Side chain swaps in a minibinder against a bacterial DUF1643 protein

The target is a bacterial DUF1643 domain-containing protein, possibly one domain of a longer chain: MECSAVFSQDRKYRYVLTRVWDKNKPMLVFVGLNPSIADETKDDPTIKKCIKFAQYWGYGGFYMLNLFAIVSTDPSVIYSAKDPIGKENDKMLADYSSKVDKVVCAWGNNGSYQGRSKEVLDALKNKFYIKLNTSGEPAHPLFLKGDLKLQKF

The starting design is a helical minibinder of 63 residues: QKLSADEVQDKLVVIIRENGLGPEIQSDIFDDLLAGVPSDVIARKYGMSRENVEEMKRIVERL

In silico complex, binder last:
Amino acid sequence: MECSAVFSQDRKYRYVLTRVWDKNKPMLVFVGLNPSIADETKDDPTIKKCIKFAQYWGYGGFYMLNLFAIVSTDPSVIYSAKDPIGKENDKMLADYSSKVDKVVCAWGNNGSYQGRSKEVLDALKNKFYIKLNTSGEPAHPLFLKGDLKLQKF
Amino acid sequence: QKLSADEVQDKLVVIIRENGLGPEIQSDIFDDLLAGVPSDVIARKYGMSRENVEEMKRIVERL
């Protein structure tokens, strides 16, 4: 499996995480809340779940981007950081979303912080979700049933 | 002992149903558990006992 990542120069931000297991199949984009340090060198449970979903839908790899690119083991960092988004994040979201047929939004209820989820949804064209929470935000994928299909916004 | 994400999900669903909550609210609860929302906040938000919320957090920790 191919594994790579794109960081800011100071490594405070991770803009893209890449996983490829079949180069003969298309790539998918996932958009999460924020990156964890733990998933850089090996697949954490969320990344493993995303691999299973992408394989189920017929993809050969994915790019994982985030609403907030700041790296932390504690997702509450988005509330205390001066710039949780990262200056290159919007450019990366635009660039990578243009390379794929589907962008899967899966950032959970906290994605609404600072109006960020609306800001990103308004900019995306081929946006999908696995499940919407009652809040209207796309659910985090970790504990969703593995046989769910993508739905278009 | 470690649990898979599917095993954790199954156990969480049982507790949620025992609190009289249906399937459409499940992913909201999952997101709040994953985000580390305080147990008292989750209990009040969904009408669950604090004890059941603490049990759900212990189950998630076995992932």

The site is built mostly from target loops, with P45, K49, K52, N109 and N110 contributed by helices. At the start, binder residues V8, L12, F30, L34, V60 and L63 form a nonpolar cluster around the ring of target F143. The binder's second helix makes hydrogen bonds around target N133 and T134, while its first helix reaches target K49.

All structures and binding effects here are computed estimates, and confirming them would take experiments. Each design makes one or more swaps in the binder and is compared with the baseline, the best design so far.

Design 1. What happens with Q to H at position 9? The glutamine, in the first helix, rests against target F143.

Result: This design is expected to be a stronger binder and becomes the baseline. The histidine hydrogen bonds to the backbone of target F143 and touches target K145, while binder I25 eases away from target T134. The new bond, made from a less flexible side chain, may explain the gain.

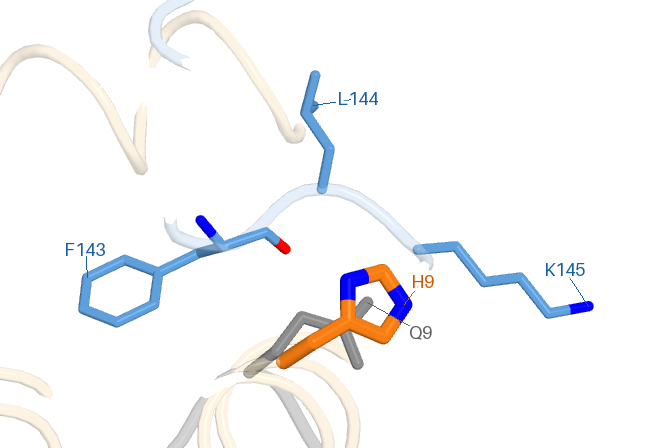
Q to H at position 9, with the old side chain in gray, the new one in orange and target F143, L144 and K145 in blue. These views use one predicted model apiece and draw its polar contacts as dashes; only those that persist from model to model count as bonds in the text.

Design 2. What comes of A to Y at position 35 with L to V at position 63? The alanine, in the second helix, only grazes target N110. The leucine ends the chain against target P45, L142 and F143.

Result: A stronger binder is expected, and both swaps join the baseline. The tyrosine reaches target L33, P75 and N110 and hydrogen bonds to the backbone of target W107. The valine keeps target P45 and F143, and binder D6 gains a salt bridge to target K52. The ring plausibly covers surface that alanine cannot reach, though either swap could contribute.

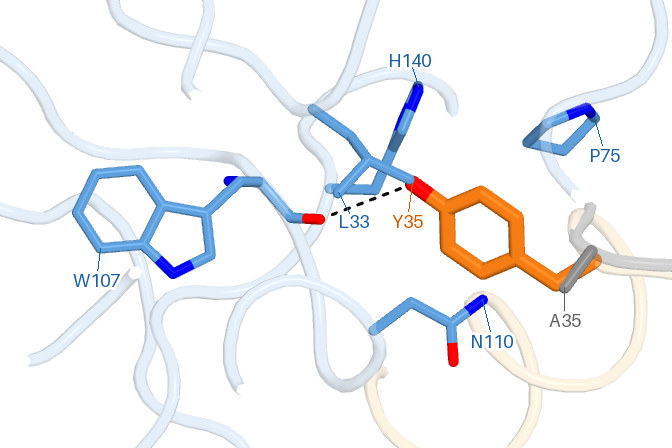
A to Y at position 35, with target L33, P75, W107, N110 and H140.

Design 3. How does Y to M at position 35 fare? The tyrosine lies against target L33, P75 and N110 and bonds to the target's W107 backbone.

Result: Expected binding is about the same, so the baseline stays. Methionine covers the same patch without the hydrogen bond, suggesting that bulk matters more here than the hydroxyl.

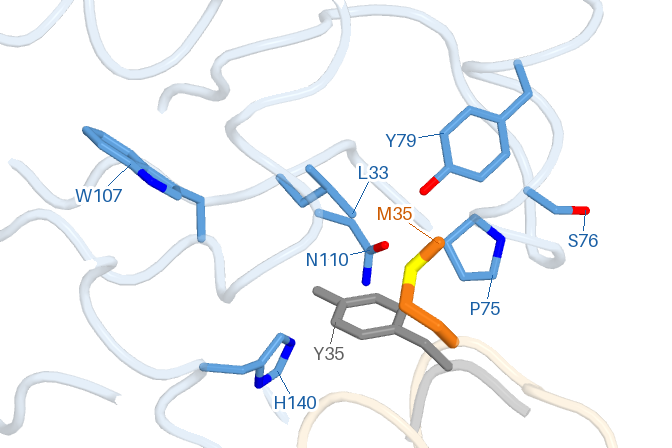
Y to M at position 35, among target residues including L33, P75, W107 and N110.

Design 4. What about E to Y at position 24? This second-helix glutamate just brushes target K131 and T134.

Result: The design is expected to be a comparable binder, and the swap is not kept. The tyrosine settles against target T134, but contact at this edge of the site seems to add little.

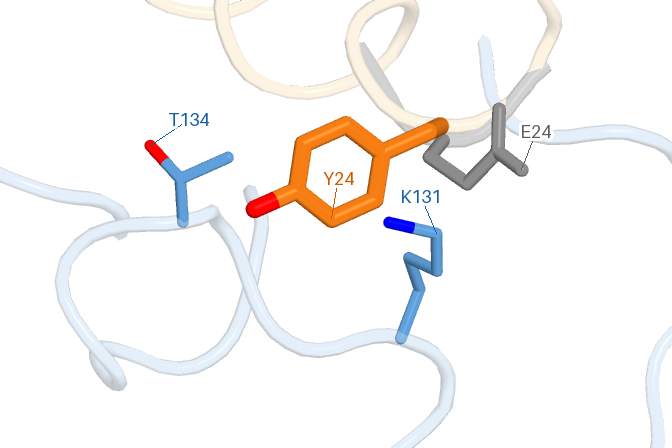
E to Y at position 24, with target K131 and T134.

Design 5. What follows from S to D at position 27 with V to F at position 63? The serine, in the second helix, hydrogen bonds to target K131 and N133. The valine touches target P45 and F143.

Result: A much weaker binder is expected, and the baseline stands. The aspartate pairs with target K131 and touches target A139 but lacks the bond to target N133. The phenylalanine adds target L142. Binder D10 gains a salt bridge to target K145, yet binder A5, D6 and H9 lose their respective links to target L142, K52 and the F143 backbone. Either larger side chain may shift how the first helix sits.

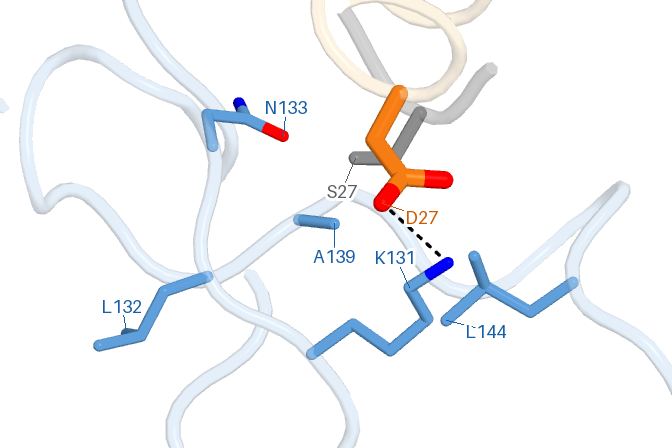
S to D at position 27, near target residues including K131, N133 and A139.

Design 6. How do D to E at position 6 and L to Y at position 12 play out? Both are in the first helix, where the aspartate forms salt bridges with target K49 and K52 and the leucine meets target F143.

Result: This pair is expected to make a far weaker binder and is set aside. Neither new side chain keeps a steady hold on the target. Binder H9 loses its backbone bond and binder L34 leaves target L142, although the second helix gains contacts elsewhere. The lost charge pairing, a poor fit for the larger ring, or both could be responsible.

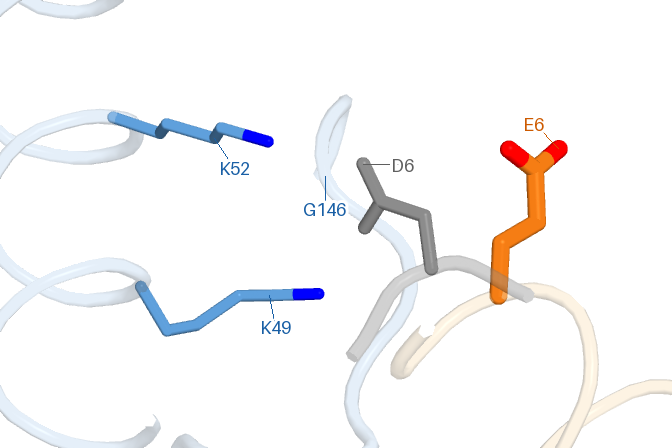
D to E at position 6, with target K49, K52 and G146.

Design 7. What is the effect of I to S at position 25 with Y to M at position 35? The isoleucine, in the second helix, skims target T134. The tyrosine contacts target L33, P75, N110 and the W107 backbone.

Result: Little change in binding is expected, and the baseline is retained. The serine has no lasting target contact, and methionine again covers the tyrosine's patch without its hydrogen bond. Position 25 appears to carry little of the interface.

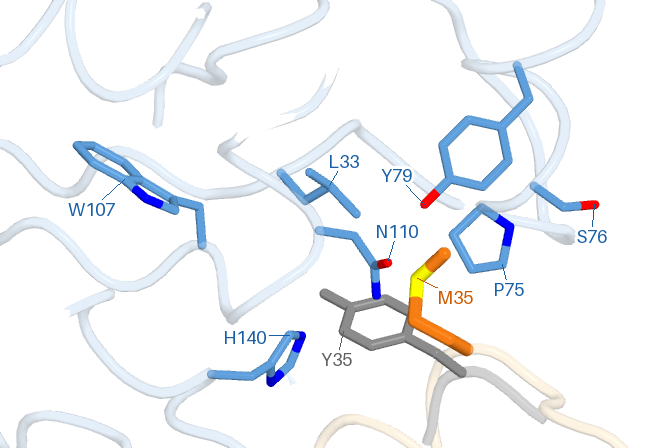
Y to M at position 35, with nearby target residues including L33, P75, W107 and N110.

Design 8. What does R to H at position 17 do? The arginine sits in the first helix and makes no consistent contact with the target.

Result: The design is expected to be neither a stronger nor a weaker binder, so arginine stays. The histidine also leaves the target alone, which probably explains the tie.

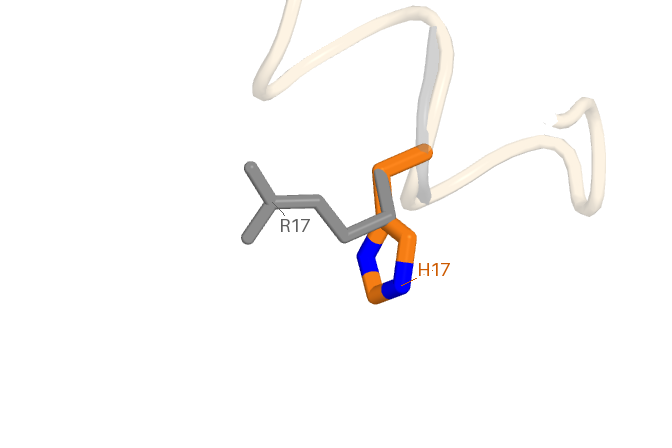
R to H at position 17, with no target residue close enough to draw.

Design 9. And P to T at position 23? The proline, early in the second helix, has only a glancing contact with target K131.

Result: A similar binder is expected, leaving the baseline as it is. The threonine finds no steady partner on the target, and any change in backbone flexibility seems unimportant.

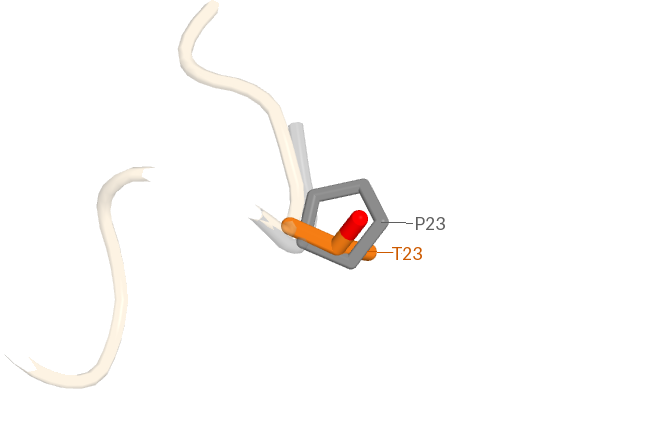
P to T at position 23, with no target residue near enough to appear.

Design 10. What happens with D to Q at position 31 and L to I at position 34, both in the second helix? The aspartate hydrogen bonds to target N133 and the backbones of target N109 and H140. The leucine lies against target H140, L142 and F143.

Result: The design is expected to be a stronger binder, and both swaps are carried forward. The glutamine keeps only the backbone bond to target N109 but nestles against target G108 and N109. The isoleucine has the same partners as the leucine, and binder Y35 loses its bond to target W107. A closer fit or a lower cost of burying a neutral side chain might outweigh the lost bonds, but the contacts alone do not explain the gain.

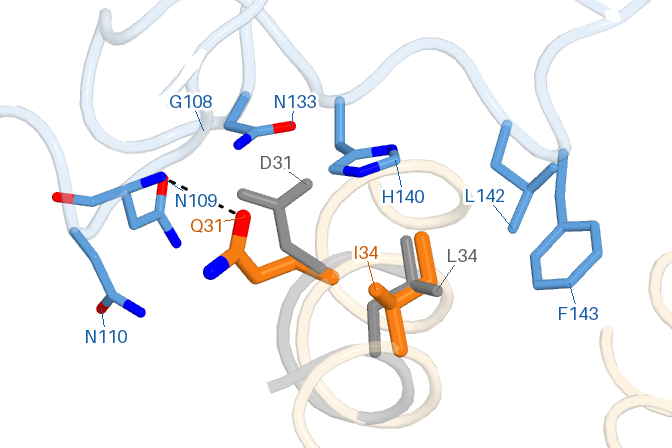
D to Q at position 31 and L to I at position 34, with target residues including G108, N109, N133, H140, L142 and F143.

Design 11. How about A to L at position 5 with F to M at position 30? The first-helix alanine touches target K49 and L142, and the second-helix phenylalanine touches target F143 and L144.

Result: The expectation is a much weaker binder, so neither swap is kept. The leucine extends to target F143, while the methionine gives up target L144. Binder D6 loses its salt bridges, and binder H9 trades packing against target F143 for a bond to the target's K145 backbone. Crowding at position 5 and loss of the ring at position 30 are both plausible causes.

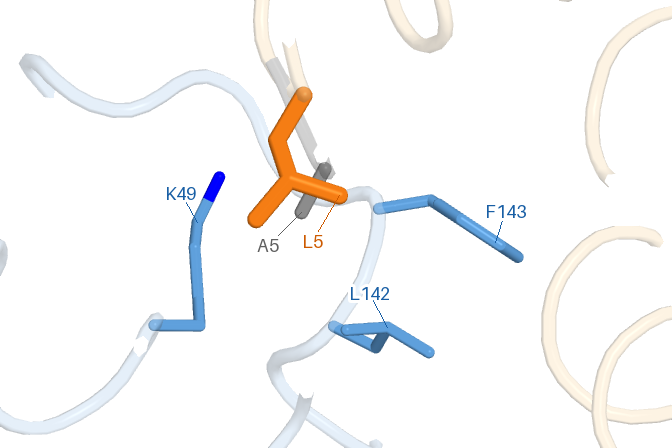
A to L at position 5, with target K49, L142 and F143.

Design 12. What comes of E to M at position 24 with Y to A at position 35? The glutamate lightly brushes target K131 and T134. In this baseline, the tyrosine leans on target L33 and H140.

Result: This one is expected to be a weaker binder, and the baseline holds. The methionine stays as marginal as the glutamate, and the alanine makes no steady contact. Since position 24 tolerates a swap in design 4, the missing bulk at position 35 is the likelier cause, though it is not tested alone.

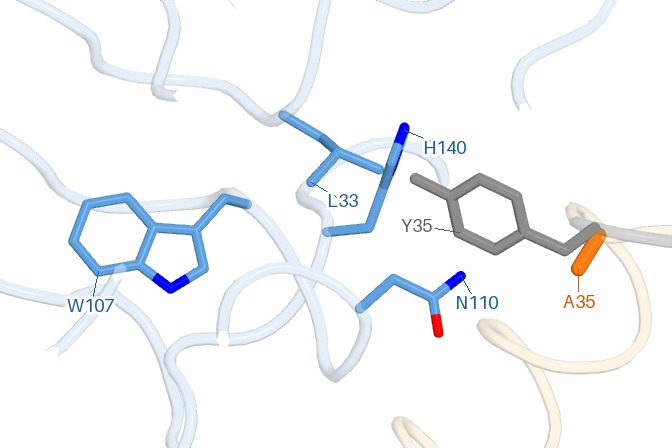
Y to A at position 35, with target L33, W107, N110 and H140.

Design 13. How do I to V at position 25 and Y to W at position 35 fare? The isoleucine grazes target T134, and the tyrosine rests on target L33 and H140.

Result: Expected binding is roughly level with the baseline, which stays. The valine has no regular target contact. The tryptophan spreads across target L33, P75, S76, Y79 and N110, and binder Q31 gains a hydrogen bond to target N110. Once this position is filled, extra coverage apparently brings little.

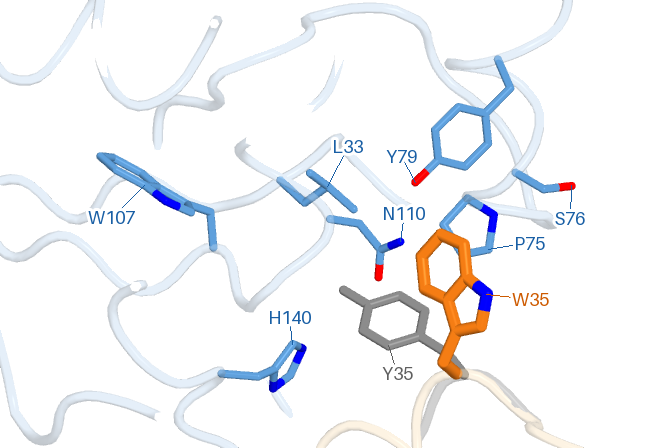
Y to W at position 35, among target residues including L33, P75, S76, Y79 and N110.

Design 14. What if E to R at position 24 accompanies Y to W at position 35? The glutamate sits at the fringe of target K131 and T134, while the tyrosine meets target L33 and H140.

Result: An equivalent binder is expected, and neither swap is adopted. The arginine only skims target T134, and the tryptophan repeats its contacts from design 13. Even a charge reversal seems to be tolerated at position 24.

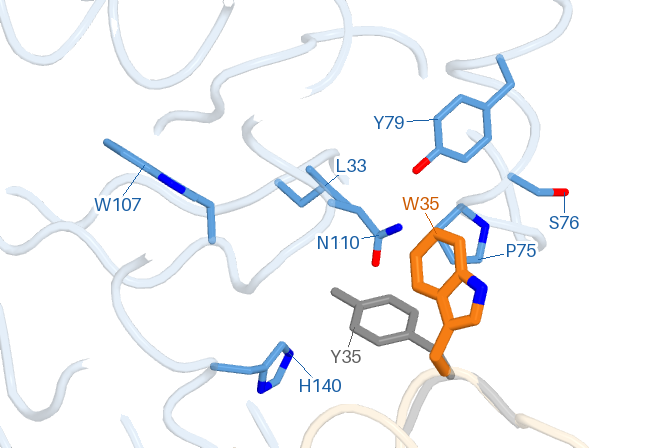
Y to W at position 35, beside target residues including L33, P75, Y79, N110 and H140.

Design 15. What follows from I to V at position 25 with D to N at position 28? The isoleucine scarcely reaches target T134. The aspartate, also in the second helix, sits against that threonine and hydrogen bonds to its backbone and side chain.

Result: This design is expected to be a far weaker binder and is dropped. The valine again has no steady contact, and the asparagine keeps only the side chain bond. Because the same valine appears without a penalty in design 13, suspicion falls on position 28. Asparagine removes the charge and replaces an accepting oxygen with a donor group, which may suit the target backbone less well.

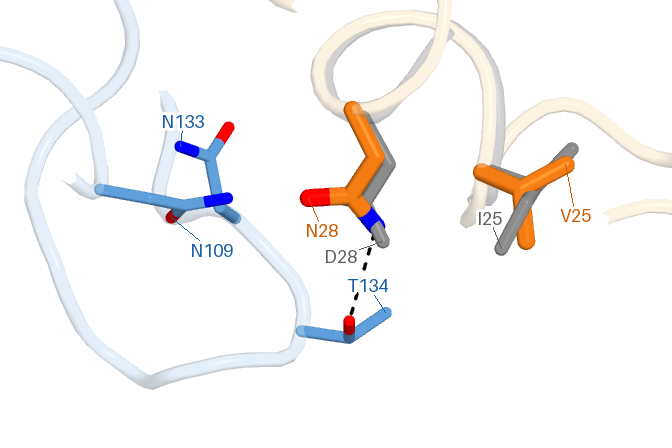
D to N at position 28 and I to V at position 25, with target N109, N133 and T134.

Design 16. What about D to Q at position 28 with V to I at position 60? The aspartate bonds to the backbone and side chain of target T134, and the valine, in the fourth helix, touches target F143.

Result: A much weaker binder is expected, and the baseline is unchanged. The design cannot be placed reliably on the target, so its contacts are unknown. A cost for losing the aspartate would agree with design 15, but extra bulk at position 60 could also matter.

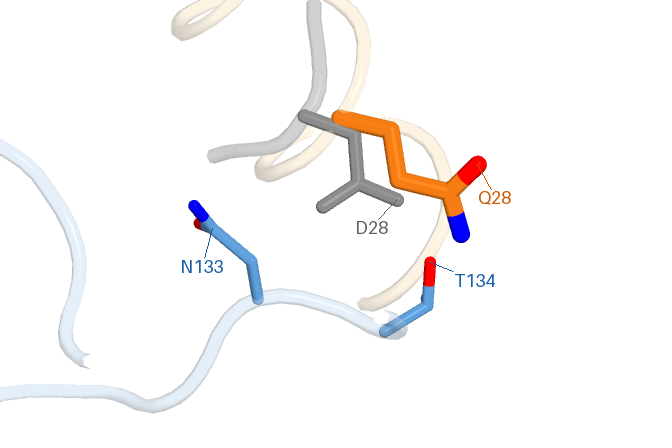
D to Q at position 28, laid onto the baseline's pose, with target N133 and T134.

The best design overall is design 10: QKLSADEVHDKLVVIIRENGLGPEIQSDIFQDLIYGVPSDVIARKYGMSRENVEEMKRIVERV

It carries Q to H at position 9, D to Q at position 31, L to I at position 34, A to Y at position 35 and L to V at position 63. It is expected to be a much stronger binder than the start, and its interface is predicted with confidence.

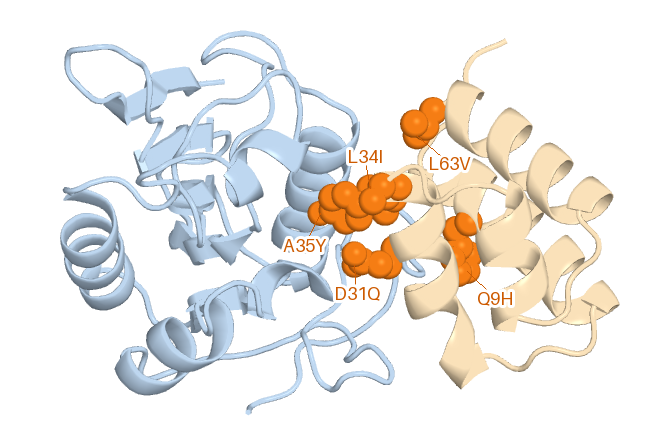
The final complex, with the target in pale blue, the binder in pale orange and side chains that differ from the start as orange spheres.

So what does this target want from a binder? The predictions favor a nonpolar cradle for target F143, supplied by binder V8, L12, F30, I34, V60 and V63, with binder H9 bonding to the F143 backbone. They also favor polar anchors around it: binder D6 facing target K49 and K52, binder S27 at target N133, and binder D28 at target T134. Binder Q31 and I34 are favored as a pair. Position 35 appears to need a large side chain near target L33, with tyrosine, methionine and tryptophan performing similarly, while binder positions 17, 23, 24 and 25 tolerate the swaps tried.

The predictions argue against replacing the binder's aspartates at 6 and 28, even with close relatives, or its S27 and F30, and against added bulk at positions 5, 12, 60 and 63. Each of these warnings comes from a paired swap, so the cost of any single change remains uncertain.